# Substitutions in a minibinder against a *Symbiobacterium thermophilum* protein

The target was the dinitrogenase iron-molybdenum cofactor biosynthesis domain-containing protein from *Symbiobacterium thermophilum*.

Target sequence: MFALKGVQPVRIAVTALQPGPDSSVARALDRAPYLVVYDTATGTWQALDNRPVRKVSGCPADAAAELLERHRVDVLLTGTYGPAAYRALQDRFIRVRDGAAGTVRHAVSRFLQPAKATRHHHFQ

Starting binder sequence: SSAEAYVALLRSLNLTPDDFKFIVYKEVKYLFKDQGDKKAAKEIIENLTEKQARQVLELFREMGEEEIARFVEEVIAEN

Backbone model:
């Protein structure tokens, strides 16, 4: 694997029912079939297949958090999360927000919007 | 300039101070240990407020990263 020099982009993941930014947000990390990742530097989307985490012999939330870590995710947006998901994410320095709804694109756009809520016209 | 843009991006995001601290910690550690890019790591620290830089320093100490902690402390002292 070739290591990039300089700073890395912030990467934001969303739990998703389908593998794209127009997907509905999925309720929880350990049951979401997909994780959709937004790269803030390139403005591009990448879908990760999360379905295998339900087949692990250990904790699905831990396996899902490990998948996010491998993809250098900094923030997870999801509908909700329980203690196992929270701990797994915190152990890997992945920040988590509940209350995500609508589409993946919408959830990311709301997260990127400053505290003074306005209509977004500067998406990345 | 890359570091300046990175910190500006983080400030534009809906981050709590705690989120900001952990994300910066992770990036500085990556640059310092994995990339050997002390220049980029220093530039990130230089673009933080003194309060933010000291919070990141404290986290490096808490995690036992003594070499990086000394590095960050020296960068803070230069400013």
């Amino acid at each position: 694997m070739f290591a990039l020099k300089g700073v890395q982009p912030v990467r934001i993941a969303v739990t998703a029912l389908q593998p794209g930014p127009d997907s509905s947000v999925a309720r929880a990390l350990d049951r979401a079939p997909y994780l959709v990742v937004y790269d803030t530097a390139t403005g591009t989307w990448q879908a990760l297949d999360n379905r295998p985490v339900r087949k692990v012999s250990g904790c699905p939330a831990d396996a899902a958090a490990e998948l996010l870590e491998r993809h250098r995710v900094d923030v997870l947006l999801t509908g909700t999360y329980g203690p196992a998901a929270y701990r797994a994410l915190q152990d890997r320095f992945i920040r988590v927000r509940d209350g995500a709804a609508g589409t993946v694109r919408h959830a990311v756009s709301r997260f990127l919007q400053p505290a003074k809520a306005t209509r977004h016209h500067h998406f990345q | 300039s890359s570091a300046e843009a990175y910190v500006a991006l983080l400030r534009s995001l809906n981050l709590t101070p705690d989120d900001f601290k952990f994300i910066v910690y992770k990036e500085v550690k990556y640059l310092f240990k994995d990339q050997g890019d002390k220049k980029a790591a220093k530039e990130i620290i230089e673009n933080l407020t003194e309060k933010q830089a000291r919070q990141v320093l404290e986290l490096f100490r808490e995690m036992g990263e003594e070499e990086i902690a000394r590095f960050v402390e020296e960068v803070i002292a230069e400013n």

All structures and binding outcomes below were computed, and none was measured experimentally.

## Mutant 1: F22V

Introducing F22V into the binder increased its predicted affinity for the target. In helix 2, valine kept both contacts made by phenylalanine, with target F93 and R95, and binder L9 gained a contact with target V10. A compact hydrophobic side chain may have fitted this surface more easily than a ring. This mutant became the parent.

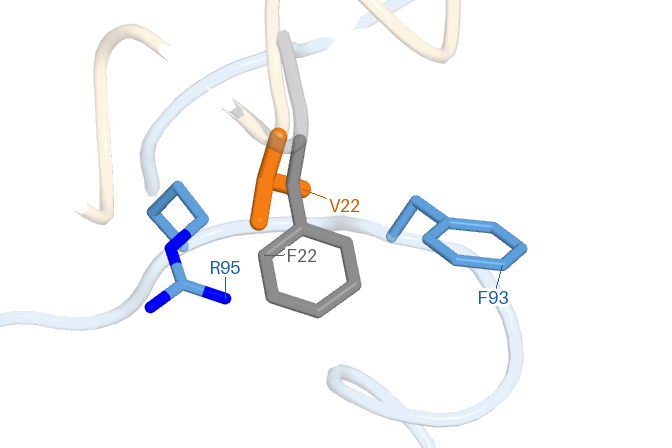
F22V beside target F93 and R95, with the old side chain in gray, the new one in orange and target residues in blue. Here and below, any dashes link polar atoms that lie close in one sampled model; the text follows the consensus of the predictions, so the two can differ.

## Mutant 2: L9A+E27L

Versus the parent, L9A+E27L was predicted to bind worse. Shortening L9 in helix 1 removed its contacts with target V10 and T40. In helix 2, L27 still touched target V7 but lost Q8, to whose backbone glutamate had been hydrogen bonded, a bond a leucine side chain cannot make. The binder also shifted on the target. Either loss could have contributed, and the parent was kept.

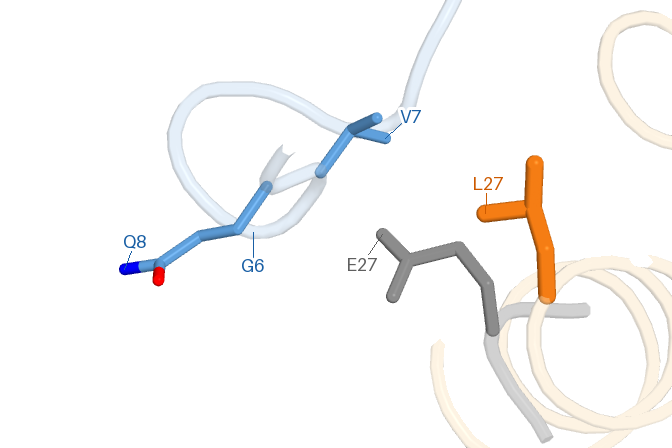
E27L near target G6, V7 and Q8.

## Mutant 3: L15I+K26Y

Against the target, the L15I+K26Y mutant was predicted to perform far worse than the parent, and no reliable binding mode emerged. Loop residue L15 had only grazed target V75, R97 and F111. K26, in helix 2, had formed a salt bridge with target D74 and hydrogen bonds to the backbone of V73 and F93. Tyrosine lacks the charged amine behind these interactions, making K26Y a plausible cause, although the substitutions were not separated. Both were discarded.

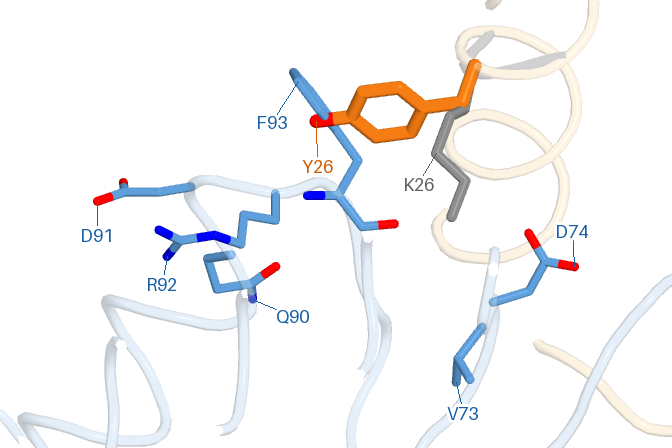
K26Y laid onto the parent's pose, near target V73, D74 and F93.

## Mutant 4: S2P+N14P

Introducing S2P+N14P greatly increased the binder's predicted affinity. At the start of helix 1, P2 rested against target V7, which serine had only brushed. In the following loop, P14 kept the backbone hydrogen bond to target R97 and added contacts with F111 and P114. Binder E27 meanwhile lost its V7 contact and its hydrogen bond to Q8. The prolines may have helped by adding nonpolar surface and stiffening the backbone, but their separate contributions were unknown. This mutant became the parent.

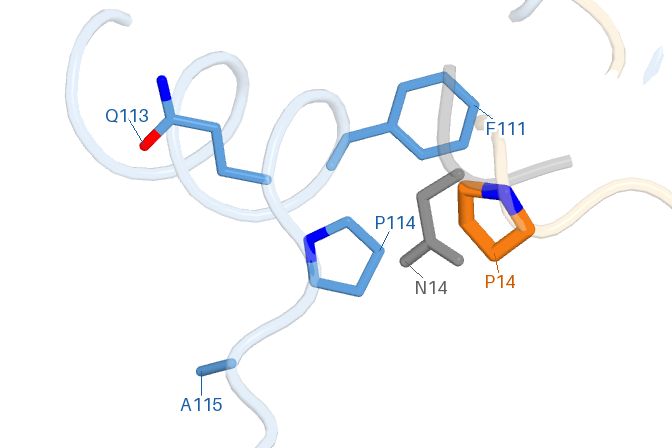
N14P near target F111, Q113, P114 and A115.

## Mutant 5: S12K

Versus the parent, S12K was predicted to bind far worse. S12, in helix 1, had lightly touched target P114, whereas lysine found no lasting partner. Binder Y6, L9 and L13 lost contacts with target Q8, T40 and F111, respectively, while helix 2 gained contacts with target G6 and Q8. These changes did not clearly explain so large a decline, and S12 was retained.

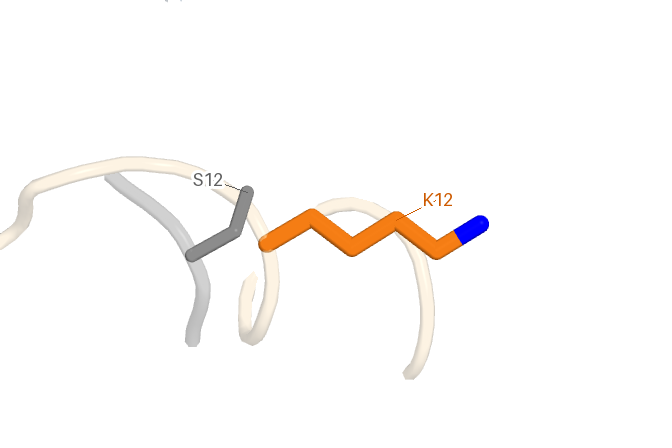
S12K, with no target residue close enough to be drawn.

## Mutant 6: I23L+Y25F

Against the target, the I23L+Y25F mutant was predicted to perform on par with the parent. Both substitutions were conservative changes in helix 2. L23 lay against target D74 and R95 as isoleucine had, and F25 kept the contact with target F93, suggesting that the tyrosine hydroxyl added little. Binder L10 lost its contact with target V10. The parent was unchanged.

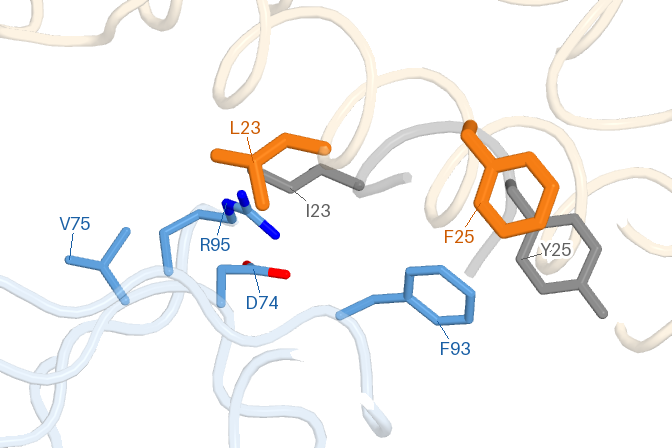
I23L+Y25F near target D74, V75, F93 and R95.

## Mutant 7: D19Q+I23N

Introducing D19Q+I23N sharply decreased predicted affinity, and the binder adopted a different pose. In helix 2, D19 had formed salt bridges with target R95 and R97, but neutral Q19 made no persistent contact. N23 left target D74 and R95 and hydrogen bonded to Q8 instead. Losing a charge and a neighbouring hydrophobic side chain together probably undermined the original arrangement. Neither substitution was kept.

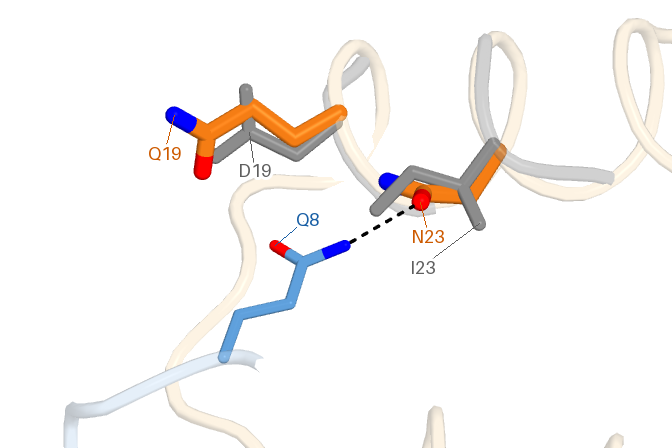
D19Q+I23N with the parent laid onto the new pose, showing target Q8.

## Mutant 8: Y30W+D37E

Versus the parent, Y30W+D37E was predicted to bind far worse. In helix 2, W30 kept the tyrosine's contact with target R72 and added one with Q8. Loop position 37 did not engage the target consistently as either aspartate or glutamate. The contacts did not explain the decline, and the pair was dropped.

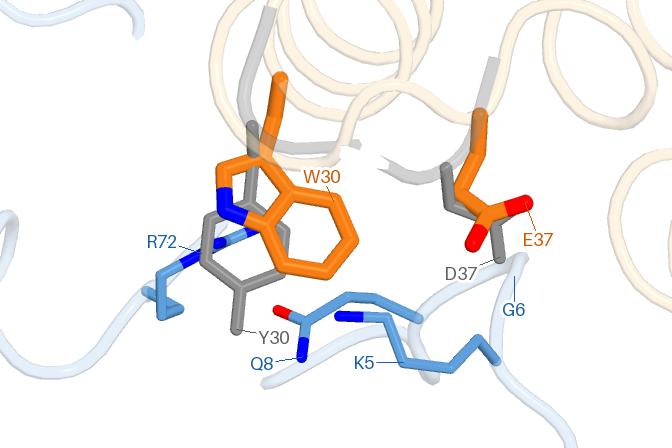
Y30W+D37E with target K5, G6, Q8 and R72.

## Mutant 9: K26N

Against the target, the K26N mutant was predicted to perform far worse than the parent and could not be placed with confidence. This single substitution isolated the importance of the helix 2 lysine. Asparagine can donate hydrogen bonds, but it is short and neutral. It presumably could neither replace the salt bridge with target D74 nor reach the backbone of V73 and F93 as lysine had. K26 was retained.

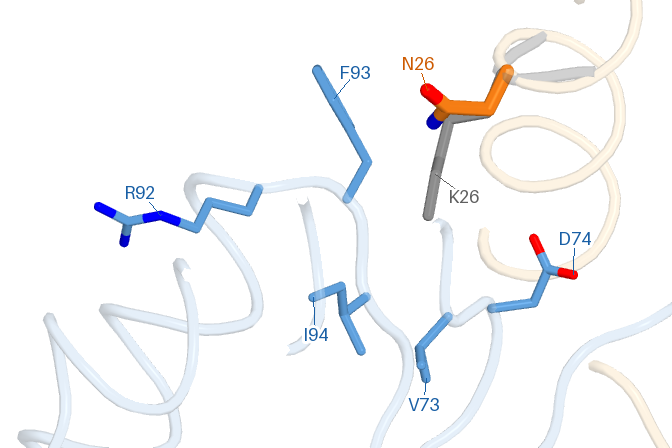
K26N laid onto the parent's pose, near target V73, D74 and F93.

## Mutant 10: I23L

Introducing I23L alone left predicted affinity essentially unchanged. As in mutant 6, leucine preserved the contacts with target D74 and R95, and binder L10 lost touch with target V10. This helix 2 position apparently accepted either isomer, and the similar results implied that Y25F had also been close to neutral. The parent stayed the same.

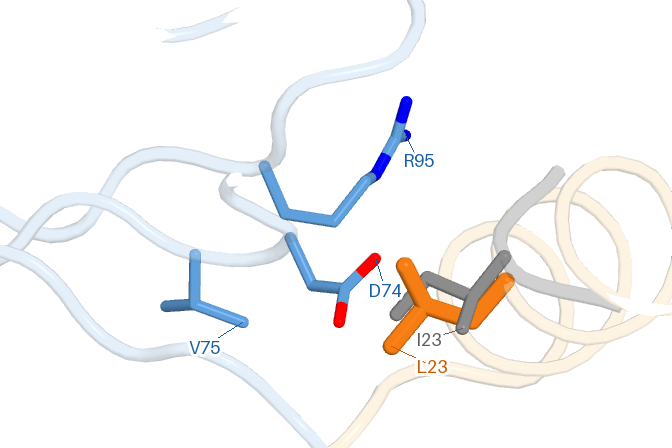
I23L beside target D74, V75 and R95.

## Mutant 11: L9I+K39R

Versus the parent, L9I+K39R was predicted to bind worse. In helix 1, I9 still touched target V10 but no longer reached T40, perhaps because isoleucine branches closer to the backbone. Position 39, in helix 3, had no stable target partner before or after. Binder Y6 lost target Q8, while helix 2 gained contacts with G6 and Q8. Poorer packing at position 9 would fit this result and mutant 2, but neither tested it alone. The pair was not kept.

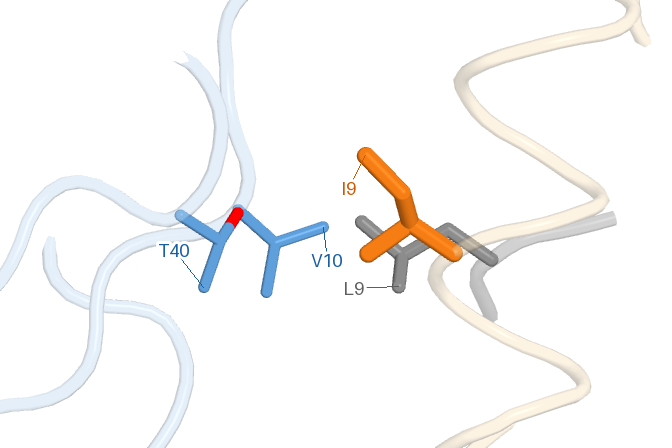
L9I beside target V10 and T40.

## Mutant 12: A40M

Against the target, the A40M mutant was predicted to perform far worse than the parent. A40, in helix 3, had only skimmed target Q8, whereas the longer methionine reached V7, and the binder shifted. Binder P14 and E27 gained contacts, but P2, Y6 and L9 lost theirs with target V7, Q8 and V10, respectively. The added bulk may have pried helix 1 away from this target loop. A40 was retained.

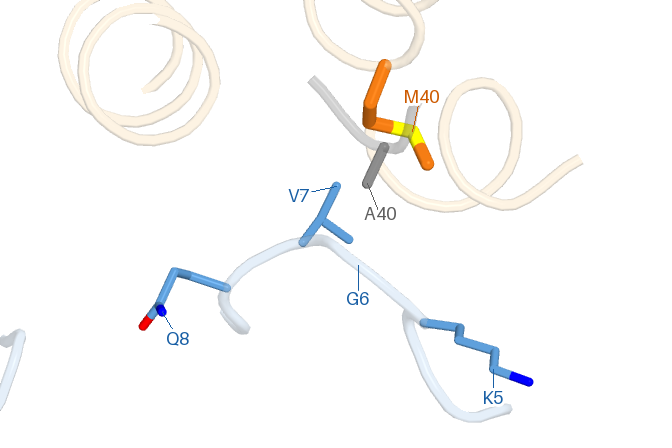
A40M near target K5, G6, V7 and Q8.

## Mutant 13: I23L+E27Q

Introducing I23L+E27Q increased predicted affinity. L23 again matched the contacts of isoleucine, and because I23L alone had been neutral in this parent, E27Q probably supplied the gain. Q27 gave up the glutamate's salt bridge with target R72, but added a contact with V7 and a hydrogen bond to the Q8 backbone. A neutral amide, able to donate as well as accept hydrogen bonds, may suit this loop better than a carboxylate.

The pose shifted, bringing binder Y30 against target Q8 and binder L31 against G6 and V7, while helix 1 lost some contacts. Similar gains in helix 2 had accompanied declines in mutants 5 and 11, so they were not a full explanation. This mutant became the parent.

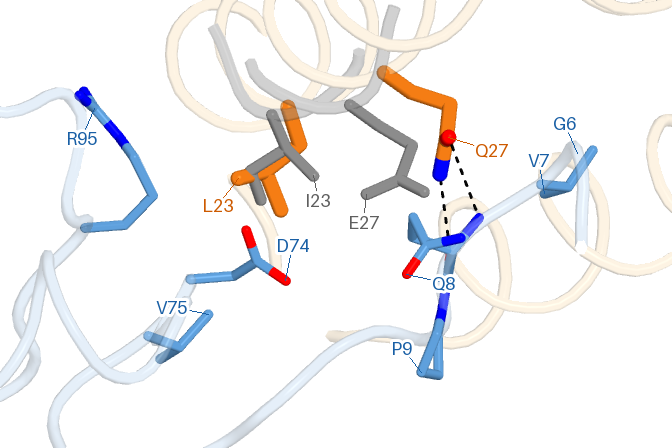
I23L+E27Q with target V7, Q8, D74 and R95 among the surrounding residues.

## Mutant 14: K26W

Versus the parent, K26W was predicted to bind far worse. Tryptophan still lay against target F93, but the salt bridge with D74 and the hydrogen bonds to the V73 and F93 backbone disappeared. Together with the asparagine and tyrosine mutants, this suggested that the site needed a positive charge on a long, flexible side chain. K26 was retained.

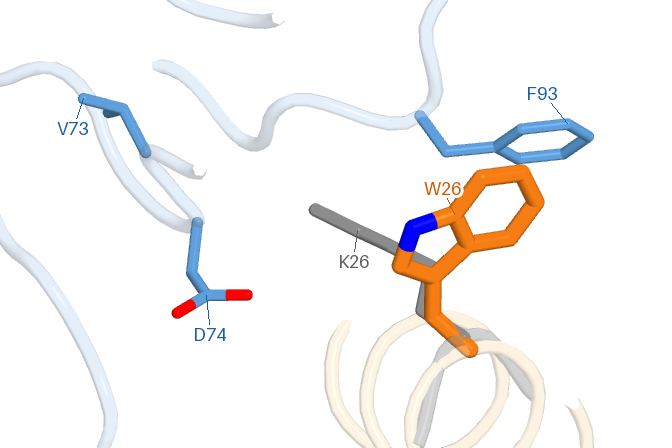
K26W beside target V73, D74 and F93.

## Mutant 15: V22D+Q27V

Against the target, the V22D+Q27V mutant was predicted to perform far worse than the parent, with no dependable model of the complex. V22D put a charge where a hydrophobic side chain had met target F93 and R95. Q27V removed the amide that had bonded to the target Q8 backbone. Both new residues are also relatively poor helix formers and may have weakened helix 2. Their effects could not be separated, and both were discarded.

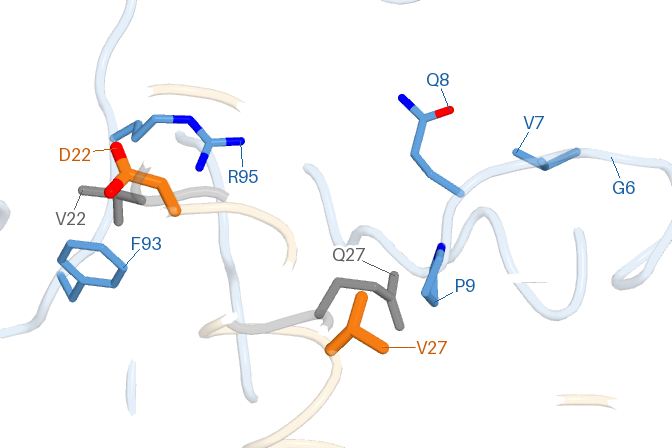
V22D+Q27V with target V7, Q8, F93 and R95 among the surrounding residues.

## Mutant 16: L15R

Introducing L15R greatly decreased predicted affinity. The loop leucine had made only glancing contacts with target R97 and F111, and arginine kept just the one with R97. So small a change in contacts hardly explained the result. Repulsion from R97, or loss of a leucine that supported the binder's own loop, might have been responsible. L15 was retained.

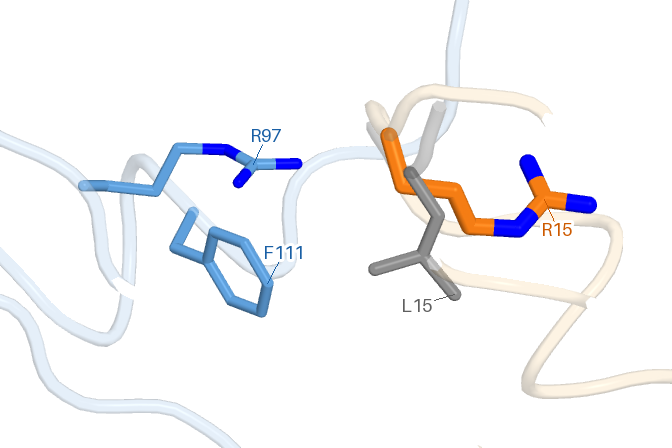
L15R near target R97 and F111.

## Mutant 17: D19Y+V22W

Versus the parent, D19Y+V22W was predicted to bind far worse. In helix 2, Y19 still touched target R95 but could not form the salt bridges with R95 and R97. W22 contacted target F93 and R95, as valine had. In the adjacent binder loop, L13 lost target F111 and L112, and P14 lost its backbone hydrogen bond to R97. Lost charge, crowding by two large rings, or both could have been responsible. The parent was kept.

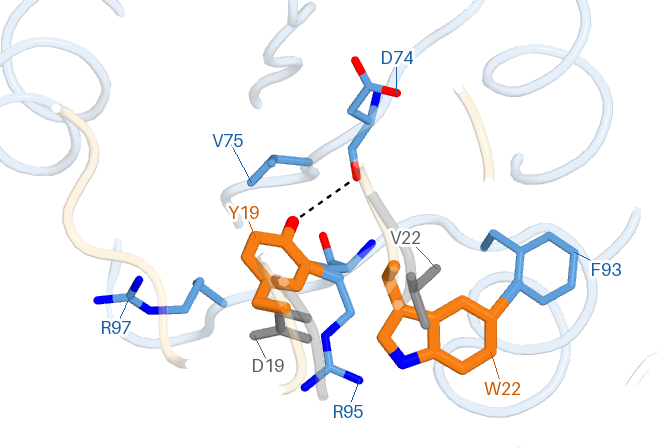
D19Y+V22W near target D74, F93, R95 and R97.

## Mutant 18: L13V+L31D

Against the target, the L13V+L31D mutant was predicted to perform far worse than the parent. In the loop, V13 kept the leucine's contacts with target V10, F111 and L112, whereas D31, in helix 2, lost those with G6 and V7. The binder shifted, with P2 and Y6 leaving target V7 and P14 leaving F111. A carboxylate would be poorly suited to the nonpolar V7, although the shorter V13 may also have contributed. Neither substitution was kept.

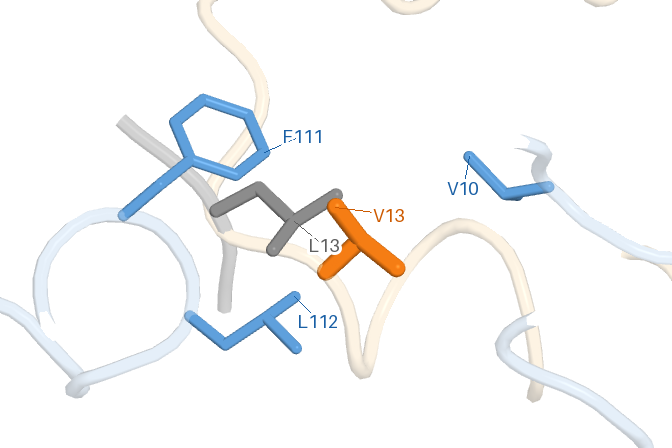
L13V beside target V10, F111 and L112.

## Mutant 19: Y30Q+M63D

Introducing Y30Q+M63D left predicted affinity about the same. In helix 2, Q30 replaced the tyrosine's firm contact with target Q8 with faint ones to L4, G6 and Q8. In helix 4, D63 only brushed target F93, against which methionine had rested. Binder Q35 gained contacts with target K5 and G6, including a hydrogen bond to the G6 backbone, which may have offset these losses. The parent was retained.

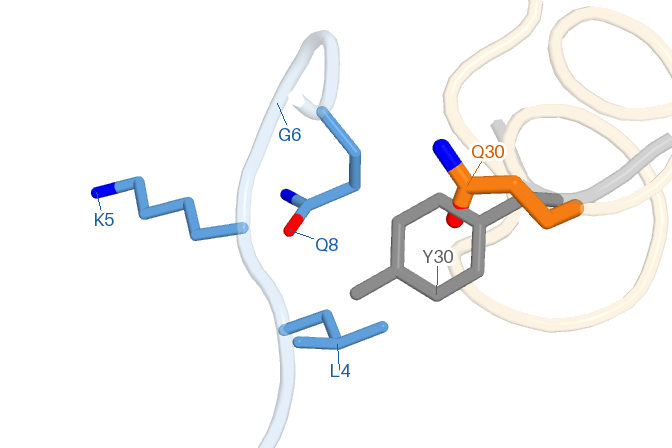
Y30Q near target L4, K5, G6 and Q8.

## Final design and the target's preferences

The best design was mutant 13, which carried S2P, N14P, F22V, I23L and E27Q. Its interface was modelled with confidence, and it was predicted to bind far better than the starting binder.

Final binder sequence: SPAEAYVALLRSLPLTPDDFKVLVYKQVKYLFKDQGDKKAAKEIIENLTEKQARQVLELFREMGEEEIARFVEEVIAEN

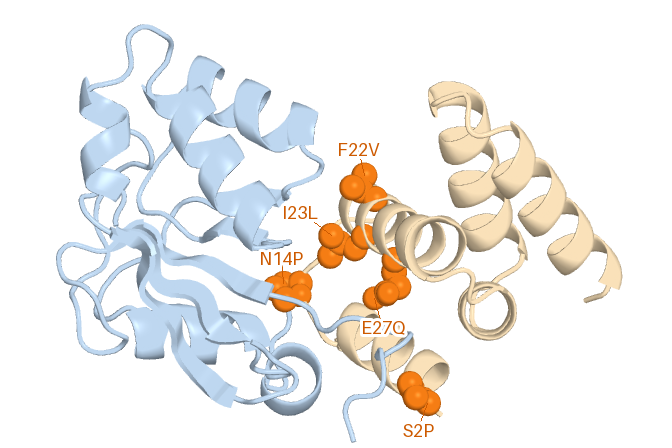
The final complex, with the target in pale blue, the binder in pale orange and side chains that differ from the start as orange spheres.

The predictions favored a binder anchored by helix 2. The clearest requirement was lysine at position 26, paired with target D74 and bonded to the backbone of V73 and F93. Binder D18 and D19 complemented target R95, with D19 also reaching R97, and both mutants that removed the D19 charge did far worse, although each carried a second substitution. Around target F93 and R95, the models favored valine over phenylalanine at position 22, and accepted leucine or isoleucine at 23 and either tyrosine or phenylalanine at 25.

Along the target's N-terminal loop, the favored design offered glutamine at 27 to the Q8 backbone and nonpolar surface from P2, Y6, L9 and L31 to G6, V7 and V10. Binder L13 and P14 covered the hydrophobic patch around target F111 and L112. Positions 30 and 63 tolerated a joint change to glutamine and aspartate.

The predictions argued against replacing K26 with neutral residues, placing lysine at 12 or arginine at 15, and enlarging A40 to methionine. Paired substitutions also cautioned, less conclusively, against aspartate at the hydrophobic positions 22 and 31 and against exchanging L9 for alanine or isoleucine.